Scientist: What is the target, and where does the binder sit?

Colleague: It is a Gfo/Idh/MocA-like oxidoreductase C-terminal domain-containing protein from Burkholderiaceae. The site is a mostly helical surface with exposed leucine and methionine, bordered by loops and charged side chains. All structures and effects described here come from computational prediction, not measurement.

Scientist: The target sequence is: MKVISHLDKVRRMAVLRQRLNPLADFELWFGTTLTASINVFNATLHLTGLTREDPVFSTIPGVHVVKQPDGSYARELRGLGDVSHVGWPEIEGEVPQAVRQLEHALHTIEHYRDPCVRGDRVPTQAIVDECEQAFTQVMYTFEQGLKGTEYENRESSAQSREHRDVAEASRRR

The starting design, a 63-residue minibinder, is: MKRKYVEVFAEDFSFAFPIDEEREKKIEEIRDSGLSDEEAGEKVFKLVSGHEPLFPFKGFYLH

The predicted pose of the binder on its target:
């Protein structure tokens, strides 16, 4: 997915989560927090050259289904596109400090999903605080990673575009 | 051990909500009501989240 599309999702999720009570709406608050964080991670991977803005869906890490000149389909080895979560697929090569910081923050958030959203563990204020601290680190690291790129000042524009797109989708129903 | 949950999905993201037996029955009633997938997803989102839909949903999946 393109970096600008990741930015748009980060902004949509950030707007939603600001309206939620983290304990009263934990599942939705957590979902918006994790979704924003995964989009930050993929955007950062694309910007650092570790993964590609490739629209071709990967069925197995590094393996893509590609149309051949004769019209048949074959599996080809390619570099990674988007990752689904931290550590899947494994990223080859040198990992910048910004990427390591995001990995730690995402792991802090993600490991609460199974016990608290899919399981029986009741979320606590301590869990919310830990996830919020990690998310603050995600957003800070992301903003630092945008400096010097074409995306540095696009946060406001992406926010405005996402708002219009959501409104248009609702009208079409 | 995991309990039952419903996943409500949009075009390119989803949210998961744990459900009890009573909510599962209500979700099944919504599924069987003759609504479109989008309308059913919207109603399921309202039921499990307590919030108005903020964007179109494409449907839901029971786990």

Each mutant is made from, and compared with, the best design so far, the incumbent. What does R3->K do in the binder's opening loop?

Colleague: It is expected to enhance affinity, so this mutant becomes the incumbent. Like arginine, lysine lies against target G119 and forms a salt bridge with target D120, but it loses the hydrogen bond to the G119 backbone. These contacts don't explain the gain.

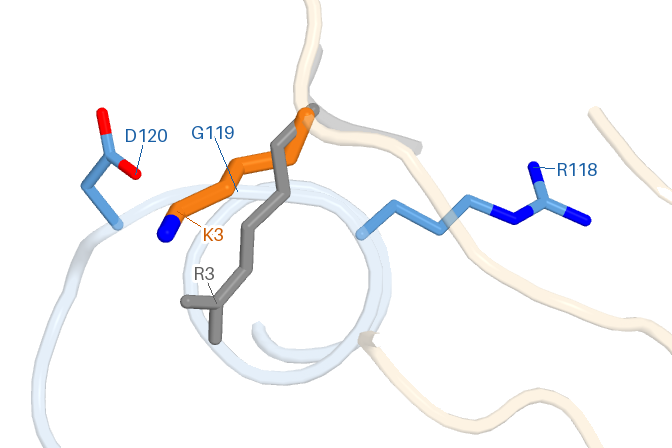
R3->K beside target R118, G119 and D120, with the old side chain gray, the new one orange and target residues blue. The close-ups each come from a single predicted structure, whose polar contacts are dashed; the discussion ignores those that don't recur across predictions.

Scientist: What about F15->V in the second strand, with H51->L and F55->M in a loop?

Colleague: Computed binding goes down sharply, and no reliable pose emerges. In the incumbent, F15 rests on target M13, L28, G31 and T32, H51 hydrogen-bonds to target D25, and F55 meets target R12 and M13. Removing these rings probably costs broad packing, though no single edit can be blamed.

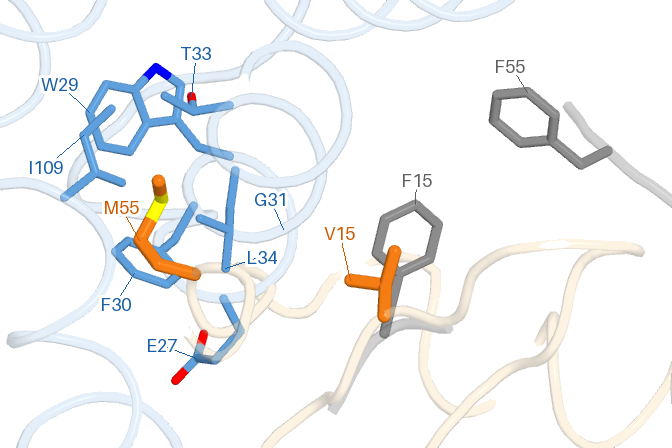
F15->V and F55->M laid onto the incumbent's pose, near target E27, W29, F30 and G31.

Scientist: And F15->I and H51->V, with F45->I in the second helix?

Colleague: That mutant is predicted to bind far worse and cannot be placed with confidence. All three original side chains touch target L28. The replacements are hydrophobic, so I infer that this patch also needs the reach or shape of at least some of the rings.

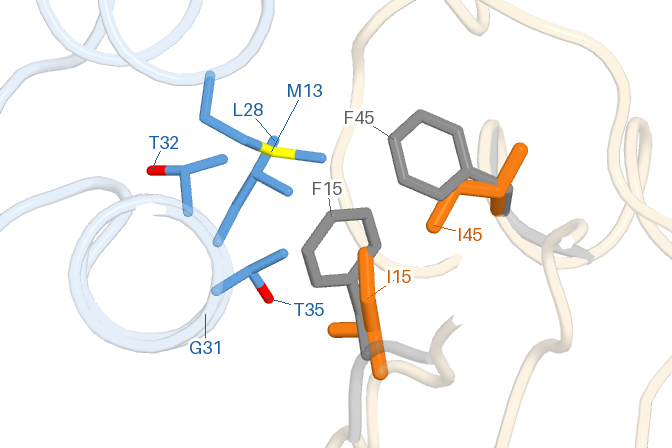
F15->I and F45->I laid onto the incumbent's pose, with target M13, L28, G31, T32 and T35.

Scientist: How does A16->E in the second strand fare?

Colleague: It is predicted to bind far better and is carried forward. Alanine only grazes target E27 and V117, whereas glutamate reaches target R118 and forms a salt bridge. Pairing those charges plausibly helps, although the binder also shifts its pose, which may contribute.

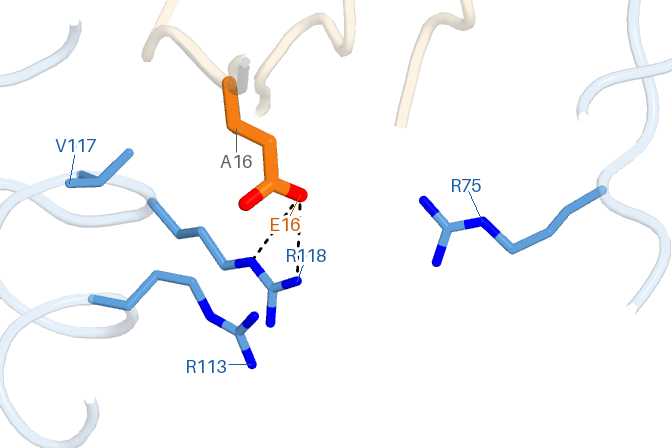
A16->E with the old binder laid onto the new pose, near target R75, R113, V117 and R118.

Scientist: Further along that strand, what does P18->S do?

Colleague: Computed binding is essentially unchanged, so the incumbent keeps proline, which sits against target E27 and V117. Serine hydrogen-bonds through its backbone to both, and through its side chain to the backbones of target V117 and G119. The polar contacts may just offset the lost packing.

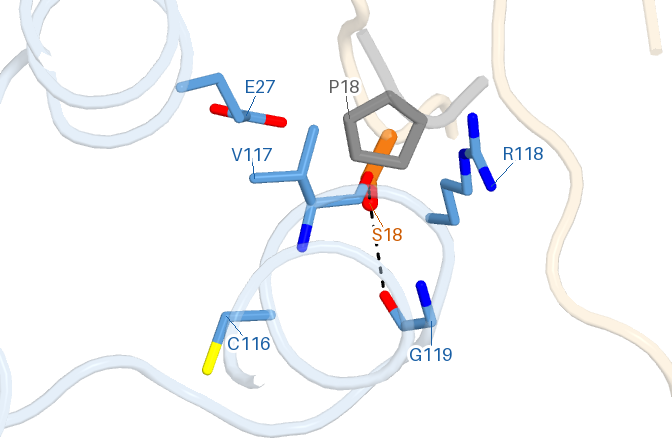
P18->S beside target E27, V117 and G119.

Scientist: And P18->L?

Colleague: This edit is expected to reduce affinity greatly. Leucine makes a backbone hydrogen bond to target E27 and leans on target G119 and D120, but loses the contact with target V117 that proline and serine share. That suggests the position suits a compact residue.

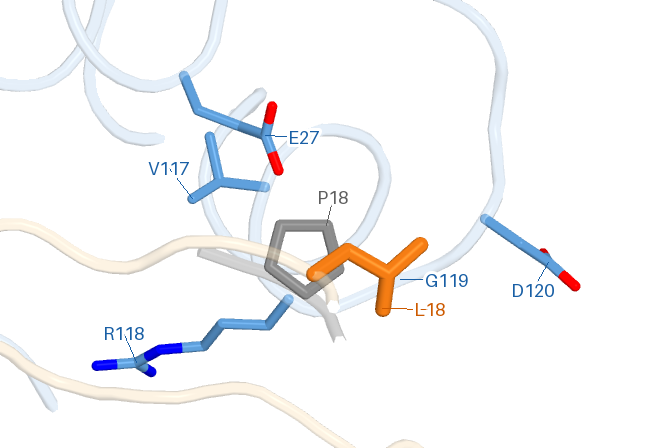
P18->L beside target E27, V117, G119 and D120.

Scientist: What happens with D37->Y in the second helix, H51->R, and H63->E in the third strand?

Colleague: The mutant is predicted to bind much worse, with no dependable pose. In the incumbent, D37 pairs with target K67 and hydrogen-bonds to target Y73, H51 contacts target D25 and L28, and H63 brushes target R75. Tyrosine cannot keep the salt bridge, and arginine may fit poorly where histidine sits, but the effects are entangled.

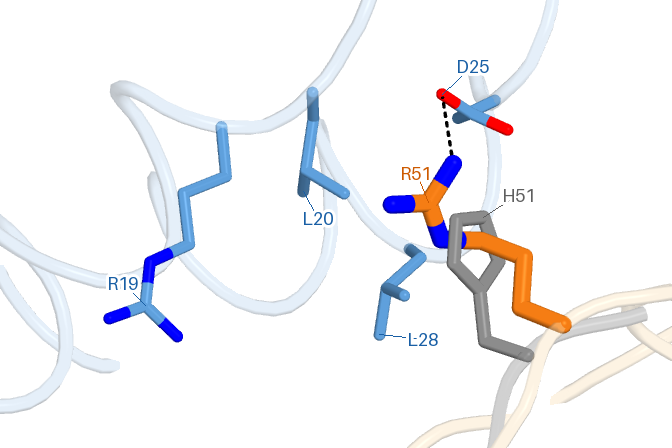
H51->R among target R19, L20, D25 and L28.

Scientist: What does H63->E do alone?

Colleague: Computed binding goes down steeply, so this edit could account for the preceding loss without clearing its partners. Histidine's faint touch on target R75 gives way to no lasting contact. Elsewhere, binder F55 leaves target R12, while binder K3, H51 and L54 gain contacts. None of this clearly explains so large a drop.

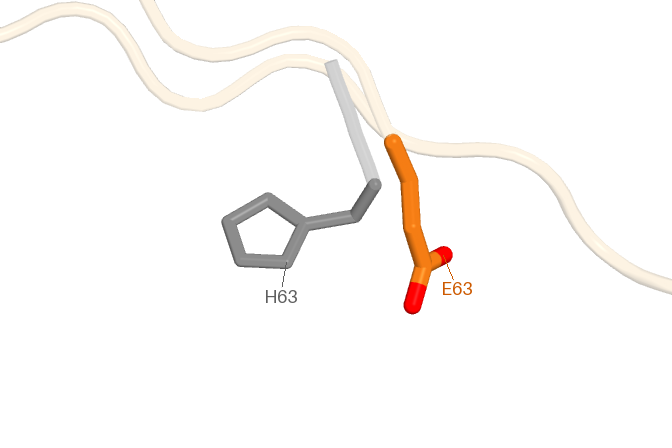
H63->E with the old binder laid onto the new pose and no target residue close enough to draw.

Scientist: How about the loop edits D12->N and L54->V, with F17->R in the second strand?

Colleague: Together they are expected to reduce affinity severely, leaving the pose uncertain. The incumbent's D12 forms a salt bridge with target K9, its F17 covers target E27 and L28, and its L54 meets target L16. Neutralizing the acid, putting a charge beside a leucine and shortening a nonpolar side chain could each hurt.

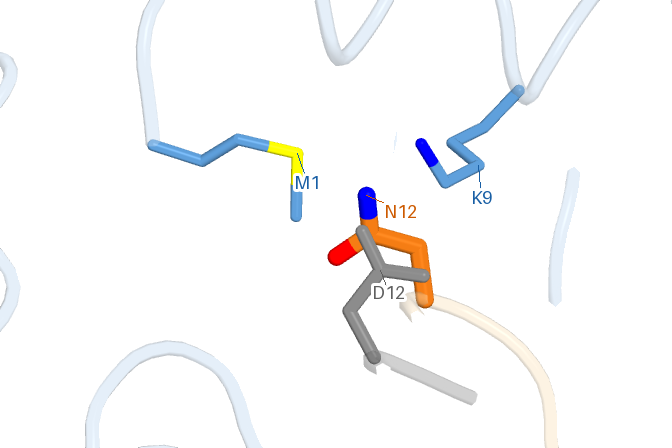
D12->N laid onto the incumbent's pose, near target M1 and K9.

Scientist: And E16->Y and L54->A, with Y61->L in the third strand?

Colleague: This mutant is predicted to bind worse. Binder Y16 trades the salt bridge with target R118 for a hydrogen bond and packing. Binder A54 only skims target R12 and L16, and binder L61 loses tyrosine's contact with target Y73. Any of these may contribute, even though binder H51 picks up target L20.

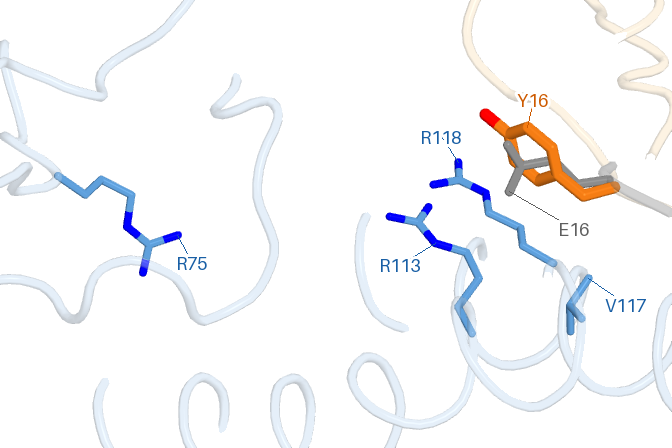
E16->Y near target R75, R113, V117 and R118.

Scientist: What does H63->K give?

Colleague: It is expected to reduce affinity substantially. Lysine loses the marginal contact with target R75 and finds no stable partner, while binder H51 gains target L20. Since both charges fare badly here, simple repulsion is an unlikely explanation. Histidine might support the binder's own structure, but the contacts don't settle it.

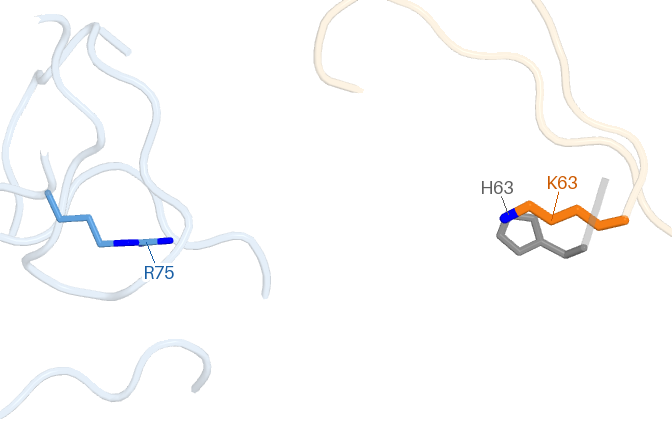
H63->K near target R75.

Scientist: What about P56->I, in the loop before the third strand?

Colleague: Computed binding goes down. Neither residue holds a contact with the target, so the cause seems indirect. Proline restricts the backbone and may help position the neighboring binder residues L54 and F55.

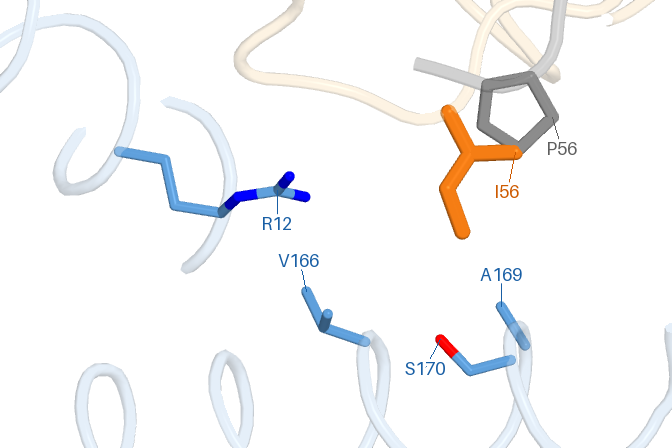
P56->I with target R12, V166, A169 and S170.

Scientist: How do the helix edits R31->L and E39->K fare with F55->E?

Colleague: The combination is predicted to bind far worse. Binder F55 lies across target R12, M13 and L16, whereas glutamate offers only a salt bridge to that arginine. The pose moves, and binder F13 loses target K9. Of the helix positions, neither in steady contact before, only L31 grazes the target, at R171. Lost aromatic packing is a plausible cause, though it isn't isolated.

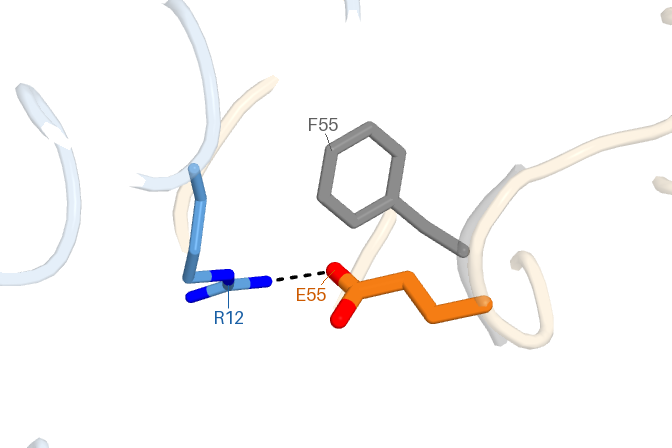
F55->E beside target R12, with the old binder laid onto the new pose.

Scientist: And E7->Y in the first strand?

Colleague: Computed binding goes down a long way. Glutamate's salt bridge with target R75 is replaced by hydrogen bonds to target R113 and R118. Binder Y5 and L54 also gain contacts, yet the additions apparently cannot replace a negative charge among these arginines.

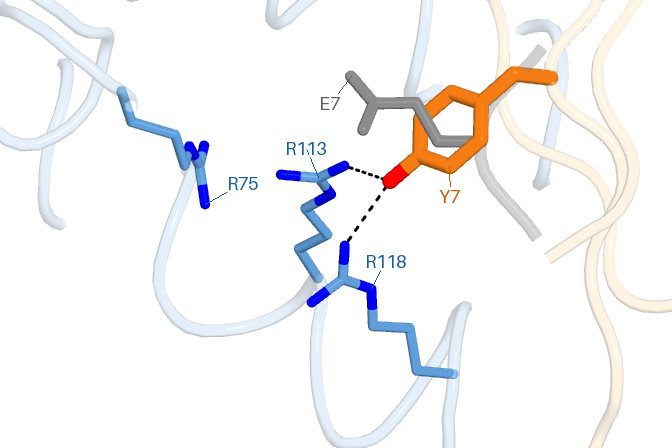
E7->Y among target R75, R113 and R118.

Scientist: What does Y61->E do?

Colleague: It is expected to reduce affinity. Tyrosine rests against target Y73, while glutamate finds no persistent partner. The binder also shifts, and its F55 loses target R12. Leucine at binder position 61 misses target Y73 too, suggesting that this contact favors an aromatic ring.

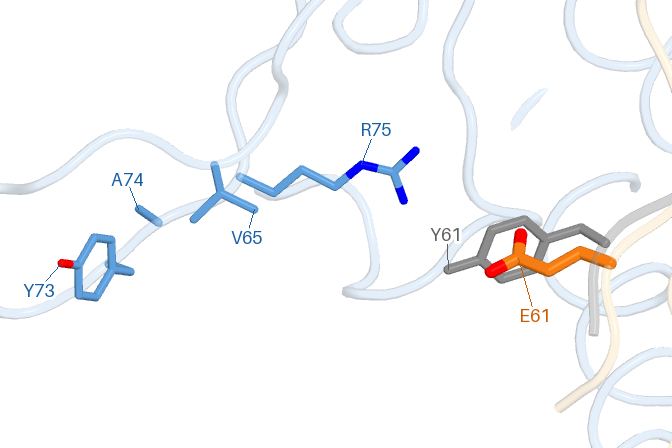
Y61->E near target V65, Y73, A74 and R75.

Scientist: What about the loop edits K3->M, D12->E and L54->Q?

Colleague: This mutant is predicted to bind better and becomes the incumbent. Binder M3 keeps lysine's packing against target G119 and D120 and adds a backbone-to-backbone hydrogen bond with target R118. Binder E12 retains the salt bridge to target K9 and touches target F57 instead of target M1. Binder Q54 stays on target L16 while hydrogen-bonding to target R19. Elsewhere, the binder's M1 backbone bonds to target D120, and its H51 gains target L20. Adding contacts while preserving most old ones probably helps, but no edit can be credited alone.

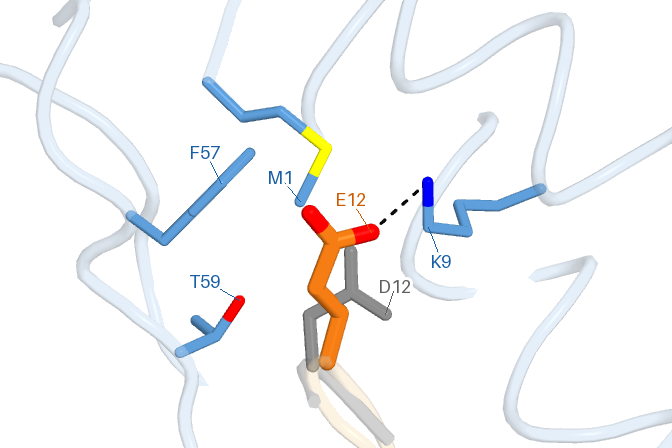
D12->E near target M1, K9, F57 and T59.

Scientist: Which design is best overall?

Colleague: That last mutant, which is predicted to bind far better than the start. It carries R3->M, by way of lysine, along with D12->E, A16->E and L54->Q.

Its sequence is: MKMKYVEVFAEEFSFEFPIDEEREKKIEEIRDSGLSDEEAGEKVFKLVSGHEPQFPFKGFYLH

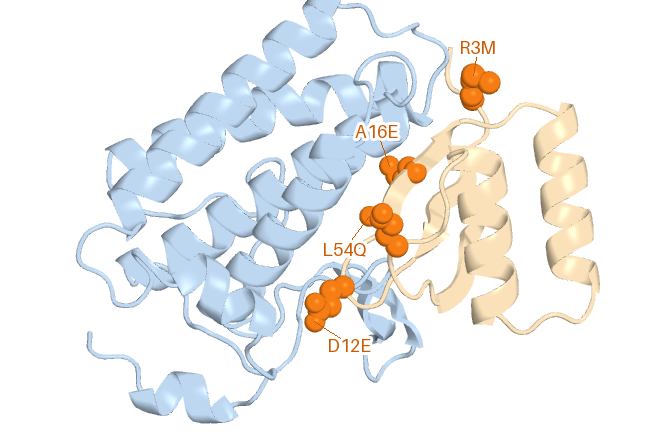
The whole final complex, with the target pale blue, the binder pale orange and side chains that differ from the start as orange spheres.

Scientist: So what does this target want from a binder?

Colleague: The predictions favor a ring-rich center, with binder F13, F15, F17, F45, H51 and F55 covering the patch around target M13, L16 and L28, though that evidence comes from contacts and combined edits. Around it, they favor acids at binder positions 16 and 7, facing target R118 and R75, and probably at 12, facing target K9.

Elsewhere on the binder, they prefer compact proline or serine at 18, proline at 56, tyrosine at 61 and histidine at 63. Methionine at 3 and glutamine at 54 suit the best combination. They argue against replacing the central rings with smaller or charged side chains, putting leucine at 18 or placing either charge at 63. Extra hydrogen bonds do not raise computed binding here when they cost a salt bridge or close packing.